The target was an addiction module toxin of the HicA family, from bacteria of the candidate phyla. The site lay along a helix and the strands and loops that follow it, and the binder was an antibody Fv.

Target sequence: MKPINAEKLIKILRKHGFIVSRQKGSHMIWKNLATNTIVPVPLHGKSKPIPIGTLLAIIKQSKISKEEFKP

Starting design: VH: EVQLLESGGGVVQPGGSLRLSCAASGFTFDEDTMNWVRQAPGRGLEWVSAIGGVTKRSYYADSVKGRFTISRDNSKNTLYLQMNSLRAEDTAVYYCAKGSLLEYGGIYGNTIGYWGQGTLVTVSS VL: DIVMTQSPLSLPVTPGEPASISCRSSQSLQKSGEYERLDWYLQKPGQSPQLLIYLVSKRASGVPDRFSGSGSGTDFTLKISRVEAEDVGVYYCMQLQQYPFTFGQGTRLEIK

Predicted structure:
Amino acid sequence: MKPINAEKLIKILRKHGFIVSRQKGSHMIWKNLATNTIVPVPLHGKSKPIPIGTLLAIIKQSKISKEEFKP
Amino acid sequence: EVQLLESGGGVVQPGGSLRLSCAASGFTFDEDTMNWVRQAPGRGLEWVSAIGGVTKRSYYADSVKGRFTISRDNSKNTLYLQMNSLRAEDTAVYYCAKGSLLEYGGIYGNTIGYWGQGTLVTVSS
Amino acid sequence: DIVMTQSPLSLPVTPGEPASISCRSSQSLQKSGEYERLDWYLQKPGQSPQLLIYLVSKRASGVPDRFSGSGSGTDFTLKISRVEAEDVGVYYCMQLQQYPFTFGQGTRLEIK
């Protein structure tokens, strides 16, 4: 799994039907309106790579195929 | 700049079918939910349908379920609405509408930020 | 389905005076600390609708600050602090909290 930046992560979430449902501190809480799946996403600089452990947790929570996150 | 251009409107008899198209430009089409919203002559707005970017999960108003099908071709940046079993009450201007206002770090959602000029569908005998 | 009810349906206003439009939902739009997805749109004569306010109170880009939104739960209000001639048209509230999304009936604002 190669690192991706926050901009790419957000685009993938948008493509898969997630919206921002609320803010919790430094996290935006993304929610899929169709499935009610919840994904907390920390705010990052647009071009900064997301730490790999954080990215893997987001992928798991999102229930989006890991293949969608590959470069 | 975001541009949405509807086409395919016209006059059709009750029970007939019609397919609307919306050509999109000025944004990355597959990232956003797309909508159809209609307005009967002299009446208010009615949300008709939406479709997600890559999952293509679709949603419909109760008034059109089973008769209308929303679809998109992301390779052609085109949104469609297939309308079957048309009724007089489906007479309206149909707007193509883009579903998001996004700034990085801002609040992404389903807000309809951009609208086309509309295409008129008239269902009459 | 969530029914959105606007009042008044017709609103004649003297230029320079304030205006207020009410929107009520048949169900609360509040959900566990989540943003309430209530938008306001303006349709000027002969034009497509345009976004004014989203998430109850946030002004869209380019919208003058004389427009403000407020409310929560089932009761929402759009206010115009001083109506200008360019503000004439039909104002719609819309809930985007759950599918199917629904509009209010519209409020026609006119200069008297």

All structures and binding changes described here came from a model's assessment of predicted interfaces, and none was measured. Binder residues are marked HC (heavy chain) or LC (light chain) and numbered sequentially along each chain; unmarked residues belong to the target. The starting design was the first baseline.

## HC 55 and HC 102

The first mutant had lysine in place of HC Thr55, which lay against His16 from CDR-H2, and phenylalanine in place of HC Leu102, which grazed Ile10 from CDR-H3. It ranked far worse, and the model could not place it reliably. Added positive charge near Lys15 or extra bulk beside the helix could have been responsible.

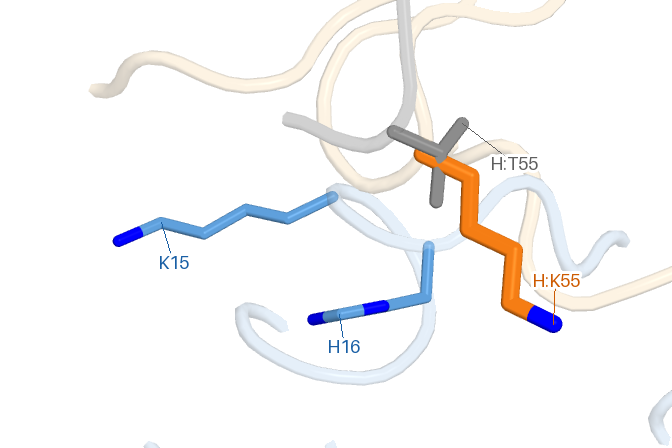
Lysine in place of HC Thr55, laid onto the baseline pose near Lys15 and His16, with the old side chain gray, the new one orange and target residues blue. These views use one predicted model apiece and draw its polar contacts as dashes; a bond that most other predictions lack is treated as absent in the text.

## HC 108 and LC 99

Leucine replaced HC Tyr108, which rested on Arg14 and Trp30 and made a backbone hydrogen bond with Val20. Threonine replaced LC Tyr99, a CDR-L3 residue lying on Leu33. The pair ranked far worse and gave no dependable pose. Losing both aromatic rings plausibly removed too much packing surface.

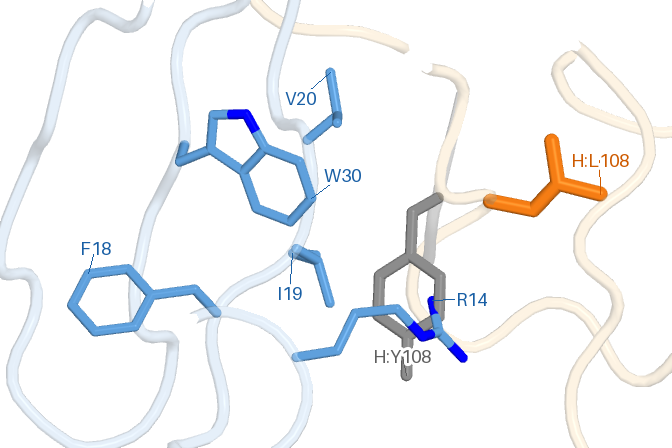
Leucine in place of HC Tyr108, with Arg14, Val20 and Trp30.

## Leucine at LC 34

LC Glu34, in CDR-L1, contacted Ser21 and formed a salt bridge with the target's Lys31. With leucine in its place, the design ranked far worse, and its pose was uncertain. Leucine cannot pair with lysine, so the lost charge was a likely cause.

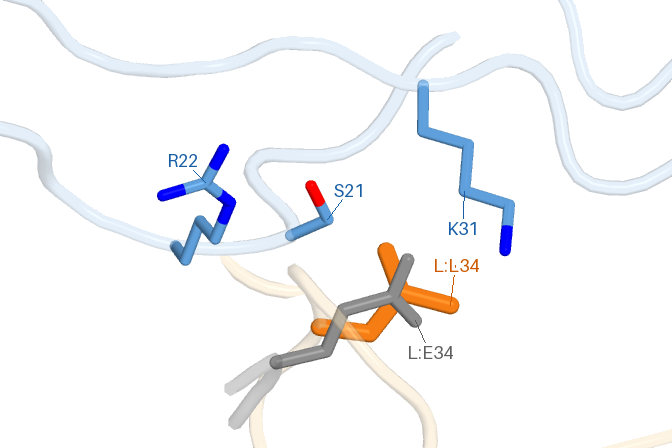
Leucine in place of LC Glu34, laid onto the baseline pose beside the target's Ser21, Arg22 and Lys31.

## HC 59 and LC 35

This mutant carried glutamate in place of HC Tyr59, which touched Ala34, and arginine in place of LC Tyr35, which lay along Val20, Ser21 and Arg22, its backbone hydrogen-bonded to Ser21. It ranked far worse, with no trustworthy pose. Both changes traded a ring for a charge, and the arginine may have been repelled by Arg22.

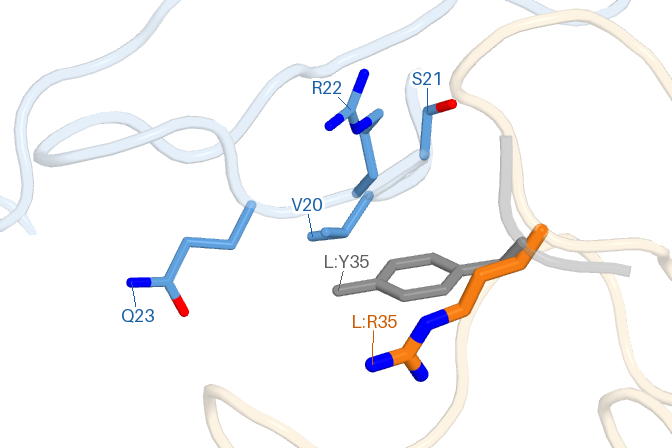
Arginine in place of LC Tyr35, beside Val20, Ser21, Arg22 and Gln23.

## Glycine at LC 34

Glycine was tried in place of LC Glu34, the partner of the target's Ser21 and Lys31. The mutant ranked far worse and could not be positioned with confidence. Since glycine and leucine fared alike, the missing carboxylate seemed a better explanation than size.

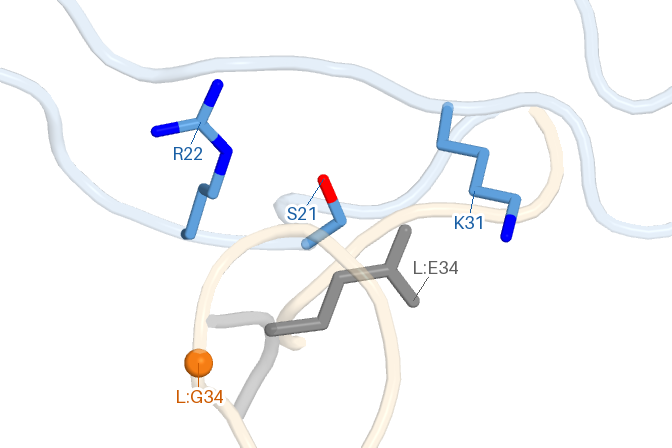
Glycine in place of LC Glu34, overlaid on the baseline pose with the target's Ser21, Arg22 and Lys31.

## HC 59 and LC 37

Phenylalanine stood in place of HC Tyr59, beside Ala34, and lysine in place of LC Arg37, which pressed on Ile19 and hydrogen-bonded to the Val20 backbone. These conservative changes ranked worse and left the pose unresolved. Lysine may have lacked arginine's reach, although the lost tyrosine hydroxyl could also have mattered.

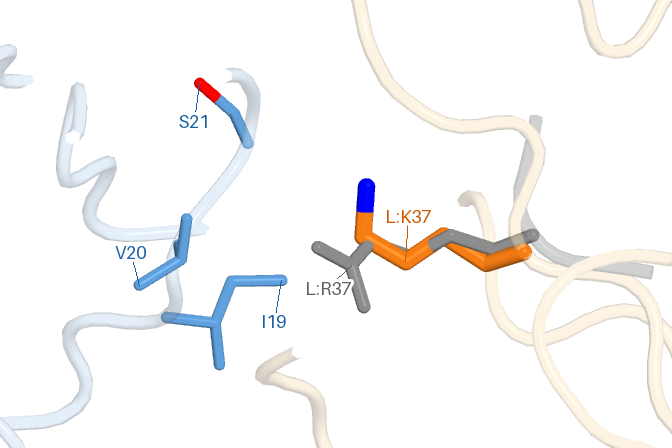
Lysine in place of LC Arg37, with Ile19, Val20 and Ser21.

## HC 110 and LC 99

Histidine replaced HC Asn110, which brushed Ile19 and Leu33, while valine replaced LC Tyr99 on Leu33. The result ranked far worse, and no reliable complex emerged. Histidine may have crowded the strand, or valine may have been too short to cover Leu33.

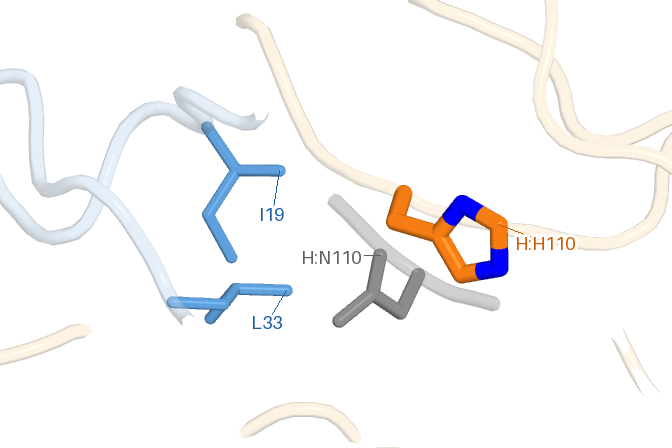
Histidine in place of HC Asn110, near Ile19 and Leu33.

## HC 57

The sole change was tyrosine in place of HC Arg57, a CDR-H2 residue resting on Ala34. This mutant ranked better and became the baseline. The tyrosine only skimmed Asn32, Ala34 and Thr35, but HC Gly53 gained a backbone hydrogen bond with Lys15 and HC Asn110 settled against Ile19. A neutral ring probably suited this uncharged patch better, letting the nearby loops seat more closely.

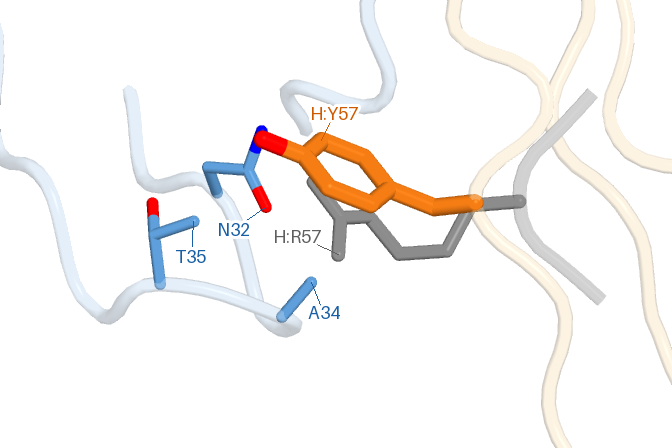
Tyrosine in place of HC Arg57, with Asn32, Ala34 and Thr35.

## HC 99 and LC 101

Leucine went in place of HC Gly99, which had no consistent target contact, and tyrosine in place of LC Phe101, which lay against Leu33. The mutant ranked better, and both changes were carried forward.

The new side chains made only slight contact, the leucine with Ile19 and the tyrosine with Leu33, but the pose shifted. HC Tyr108 left Arg14, Val20 and Trp30, and its backbone, like that of HC Gly106, hydrogen-bonded to Gln23. HC Leu101 now packed against Trp30. The gain perhaps came from this reseating of CDR-H3, which could not be assigned to either change alone.

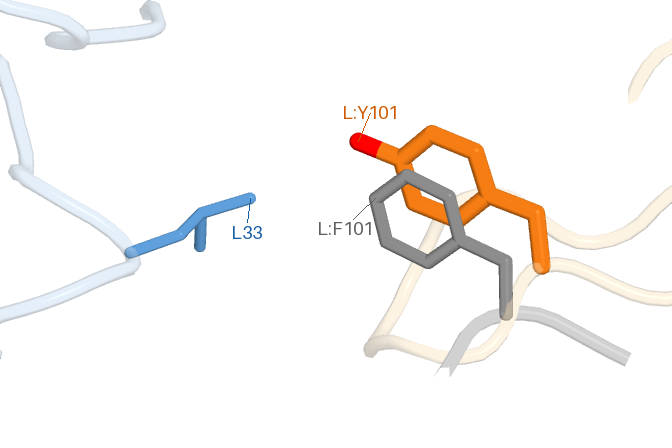
Tyrosine in place of LC Phe101, beside Leu33.

## HC 52 and LC 35

Serine replaced HC Gly52, which had no stable contact, and phenylalanine replaced LC Tyr35. That tyrosine now spanned Ser21 to Gln23, hydrogen-bonding to Gln23 and, through its backbone, to Ser21. Together they ranked better, giving a new baseline.

The serine lightly touched Lys15 and Gly17. The phenylalanine kept the backbone bond and covered Val20 through Gln23, suggesting that the ring mattered more than its hydroxyl. HC Tyr57 gained packing on Asn32, while HC Thr55 lost His16. Either change might have supplied the benefit.

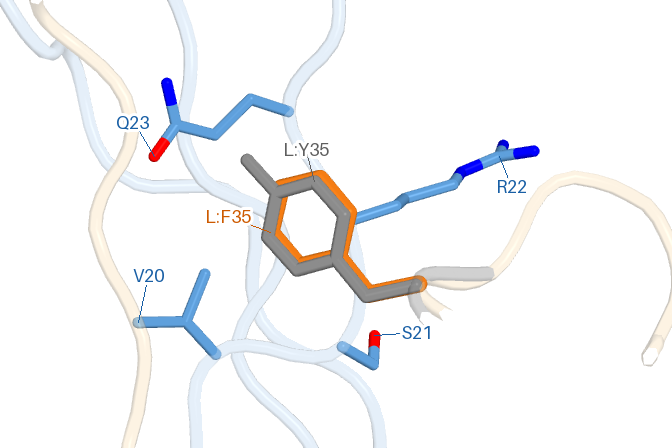
Phenylalanine in place of LC Tyr35, along Val20, Ser21, Arg22 and Gln23.

## HC 110

By now HC Asn110 lay against Ile19 and hydrogen-bonded to the Val20 backbone. Serine in its place ranked about the same and was not adopted. It reproduced both interactions, so another small polar side chain could apparently do the same job.

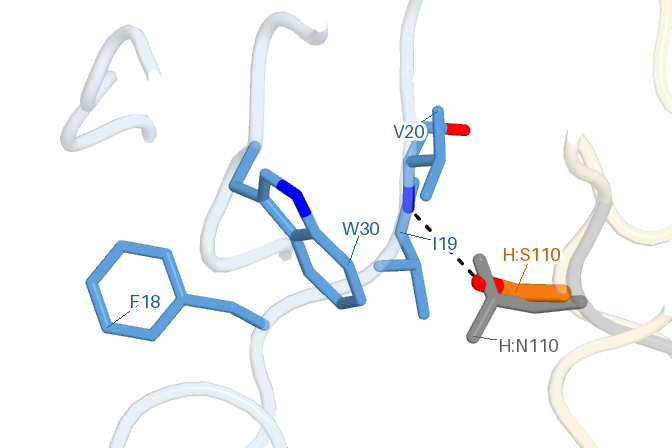
Serine in place of HC Asn110, with Phe18, Ile19, Val20 and Trp30.

## Serine at HC 107, isoleucine at LC 99

Serine took the place of HC Ile107, which grazed Gln23, and isoleucine that of LC Tyr99, still on Leu33. The mutant ranked worse. The serine kept the slight contact, and HC Glu103 gained a salt bridge with Lys46, but the isoleucine had no lasting hold on the target. Uncovering Leu33 may have outweighed the new ion pair.

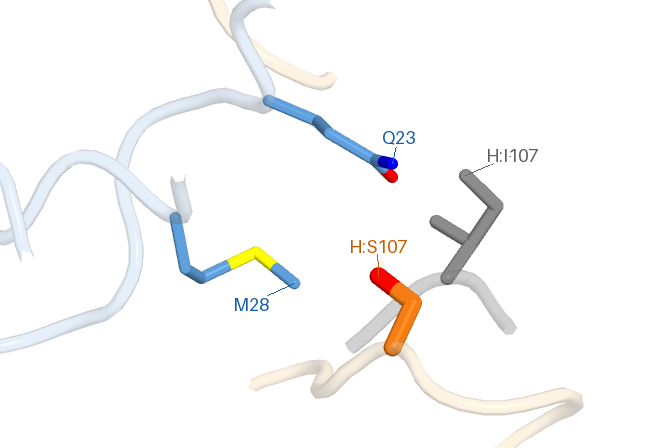
Serine in place of HC Ile107, near Gln23 and Met28.

## Phenylalanine at HC 107, asparagine at LC 99

The same neighbours of Gln23 and Leu33 were changed again, with phenylalanine in place of HC Ile107 and asparagine in place of LC Tyr99. This combination also ranked worse. The phenylalanine packed against Gln23, but the asparagine scarcely reached Leu33 and HC Tyr108 lost a contact with Leu43. LC Lys31 no longer lay near the target's Lys31, yet that relief was evidently insufficient. Loss of LC Tyr99 was again a plausible cause, though never tested alone.

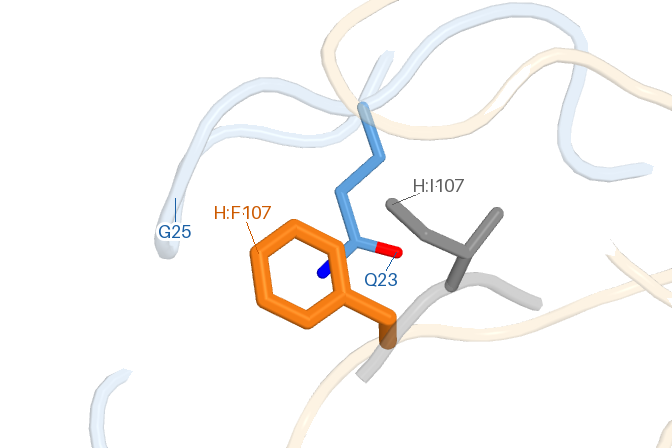
Phenylalanine in place of HC Ile107, near Gln23 and Gly25.

## Arginine at HC 52, tyrosine at LC 35

Arginine replaced HC Ser52, which brushed Lys15 and Gly17, and tyrosine returned in place of LC Phe35, along Val20 to Gln23. The mutant ranked far worse despite new bonds from the arginine to Asn32, the tyrosine to the Gln23 backbone, and HC Glu31 to Arg14. HC Tyr57 lost Asn32 and Thr35, and LC Tyr99 lost Leu33. Because earlier baselines had accommodated the tyrosine, the likelier cause was the long arginine, which lay on Gly17 and may have displaced these rings.

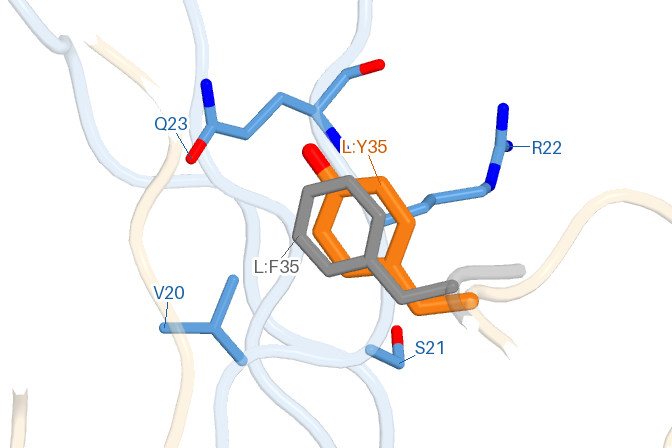
Tyrosine in place of LC Phe35, with Val20, Ser21, Arg22 and Gln23.

## HC 110 and LC 32

This mutant had isoleucine in place of HC Asn110, the partner of Ile19 and Val20, and tryptophan in place of LC Ser32, which had no regular contact. It ranked far worse, without a credible pose. Isoleucine could not make the side-chain hydrogen bond to Val20, but the bulky tryptophan might equally have disturbed CDR-L1.

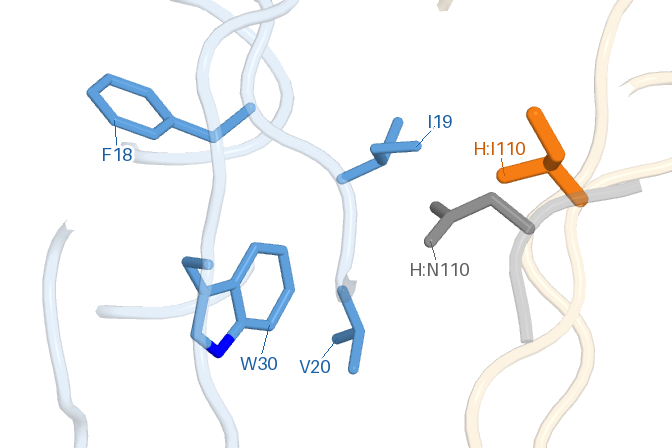
Isoleucine in place of HC Asn110, with Phe18, Ile19, Val20 and Trp30.

## The resulting design

The best design carried HC Ser52, HC Tyr57, HC Leu99, LC Phe35 and LC Tyr101. It ranked far better than the start, and its interface was predicted with confidence.

Final design: VH: EVQLLESGGGVVQPGGSLRLSCAASGFTFDEDTMNWVRQAPGRGLEWVSAISGVTKYSYYADSVKGRFTISRDNSKNTLYLQMNSLRAEDTAVYYCAKLSLLEYGGIYGNTIGYWGQGTLVTVSS VL: DIVMTQSPLSLPVTPGEPASISCRSSQSLQKSGEFERLDWYLQKPGQSPQLLIYLVSKRASGVPDRFSGSGSGTDFTLKISRVEAEDVGVYYCMQLQQYPYTFGQGTRLEIK

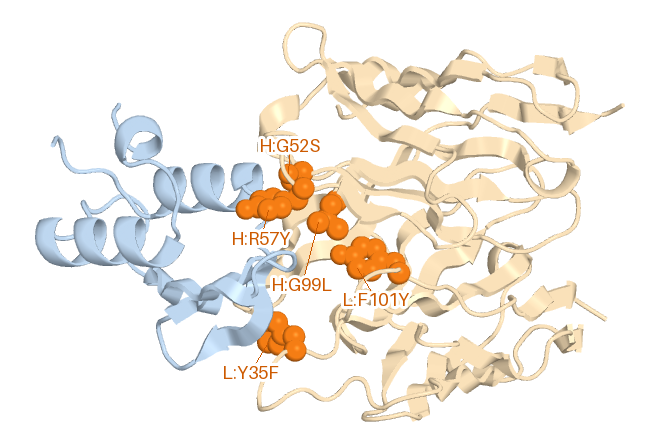
The whole final complex, with the target pale blue, the binder pale orange and side chains that differ from the start as orange spheres.

The predictions favored acidic residues opposite the target's basic ones. LC Glu34, paired with the target's Lys31, had the most direct support, while HC Asp30 and HC Asp32 paired with Lys15 and Arg14. They also favored aromatic rings on the exposed strand and loop: tyrosine at HC 57 over His16, Asn32, Ala34 and Thr35 and, on evidence from paired changes, rings at LC 35 along Val20 to Gln23 and at LC 99 on Leu33.

HC 110 suited a small hydrogen-bond donor for the Val20 backbone, and HC 52 appeared to need a small residue. In the final pose, HC Leu101 covered Arg14 and Trp30, HC Tyr108 covered Met28 and Leu43, and LC Arg37 lay on Ile19. The modelled results argued against removing the charge at LC 34 and, less directly, against shrinking the interface rings or adding long basic side chains at HC 52, HC 55 or LC 35.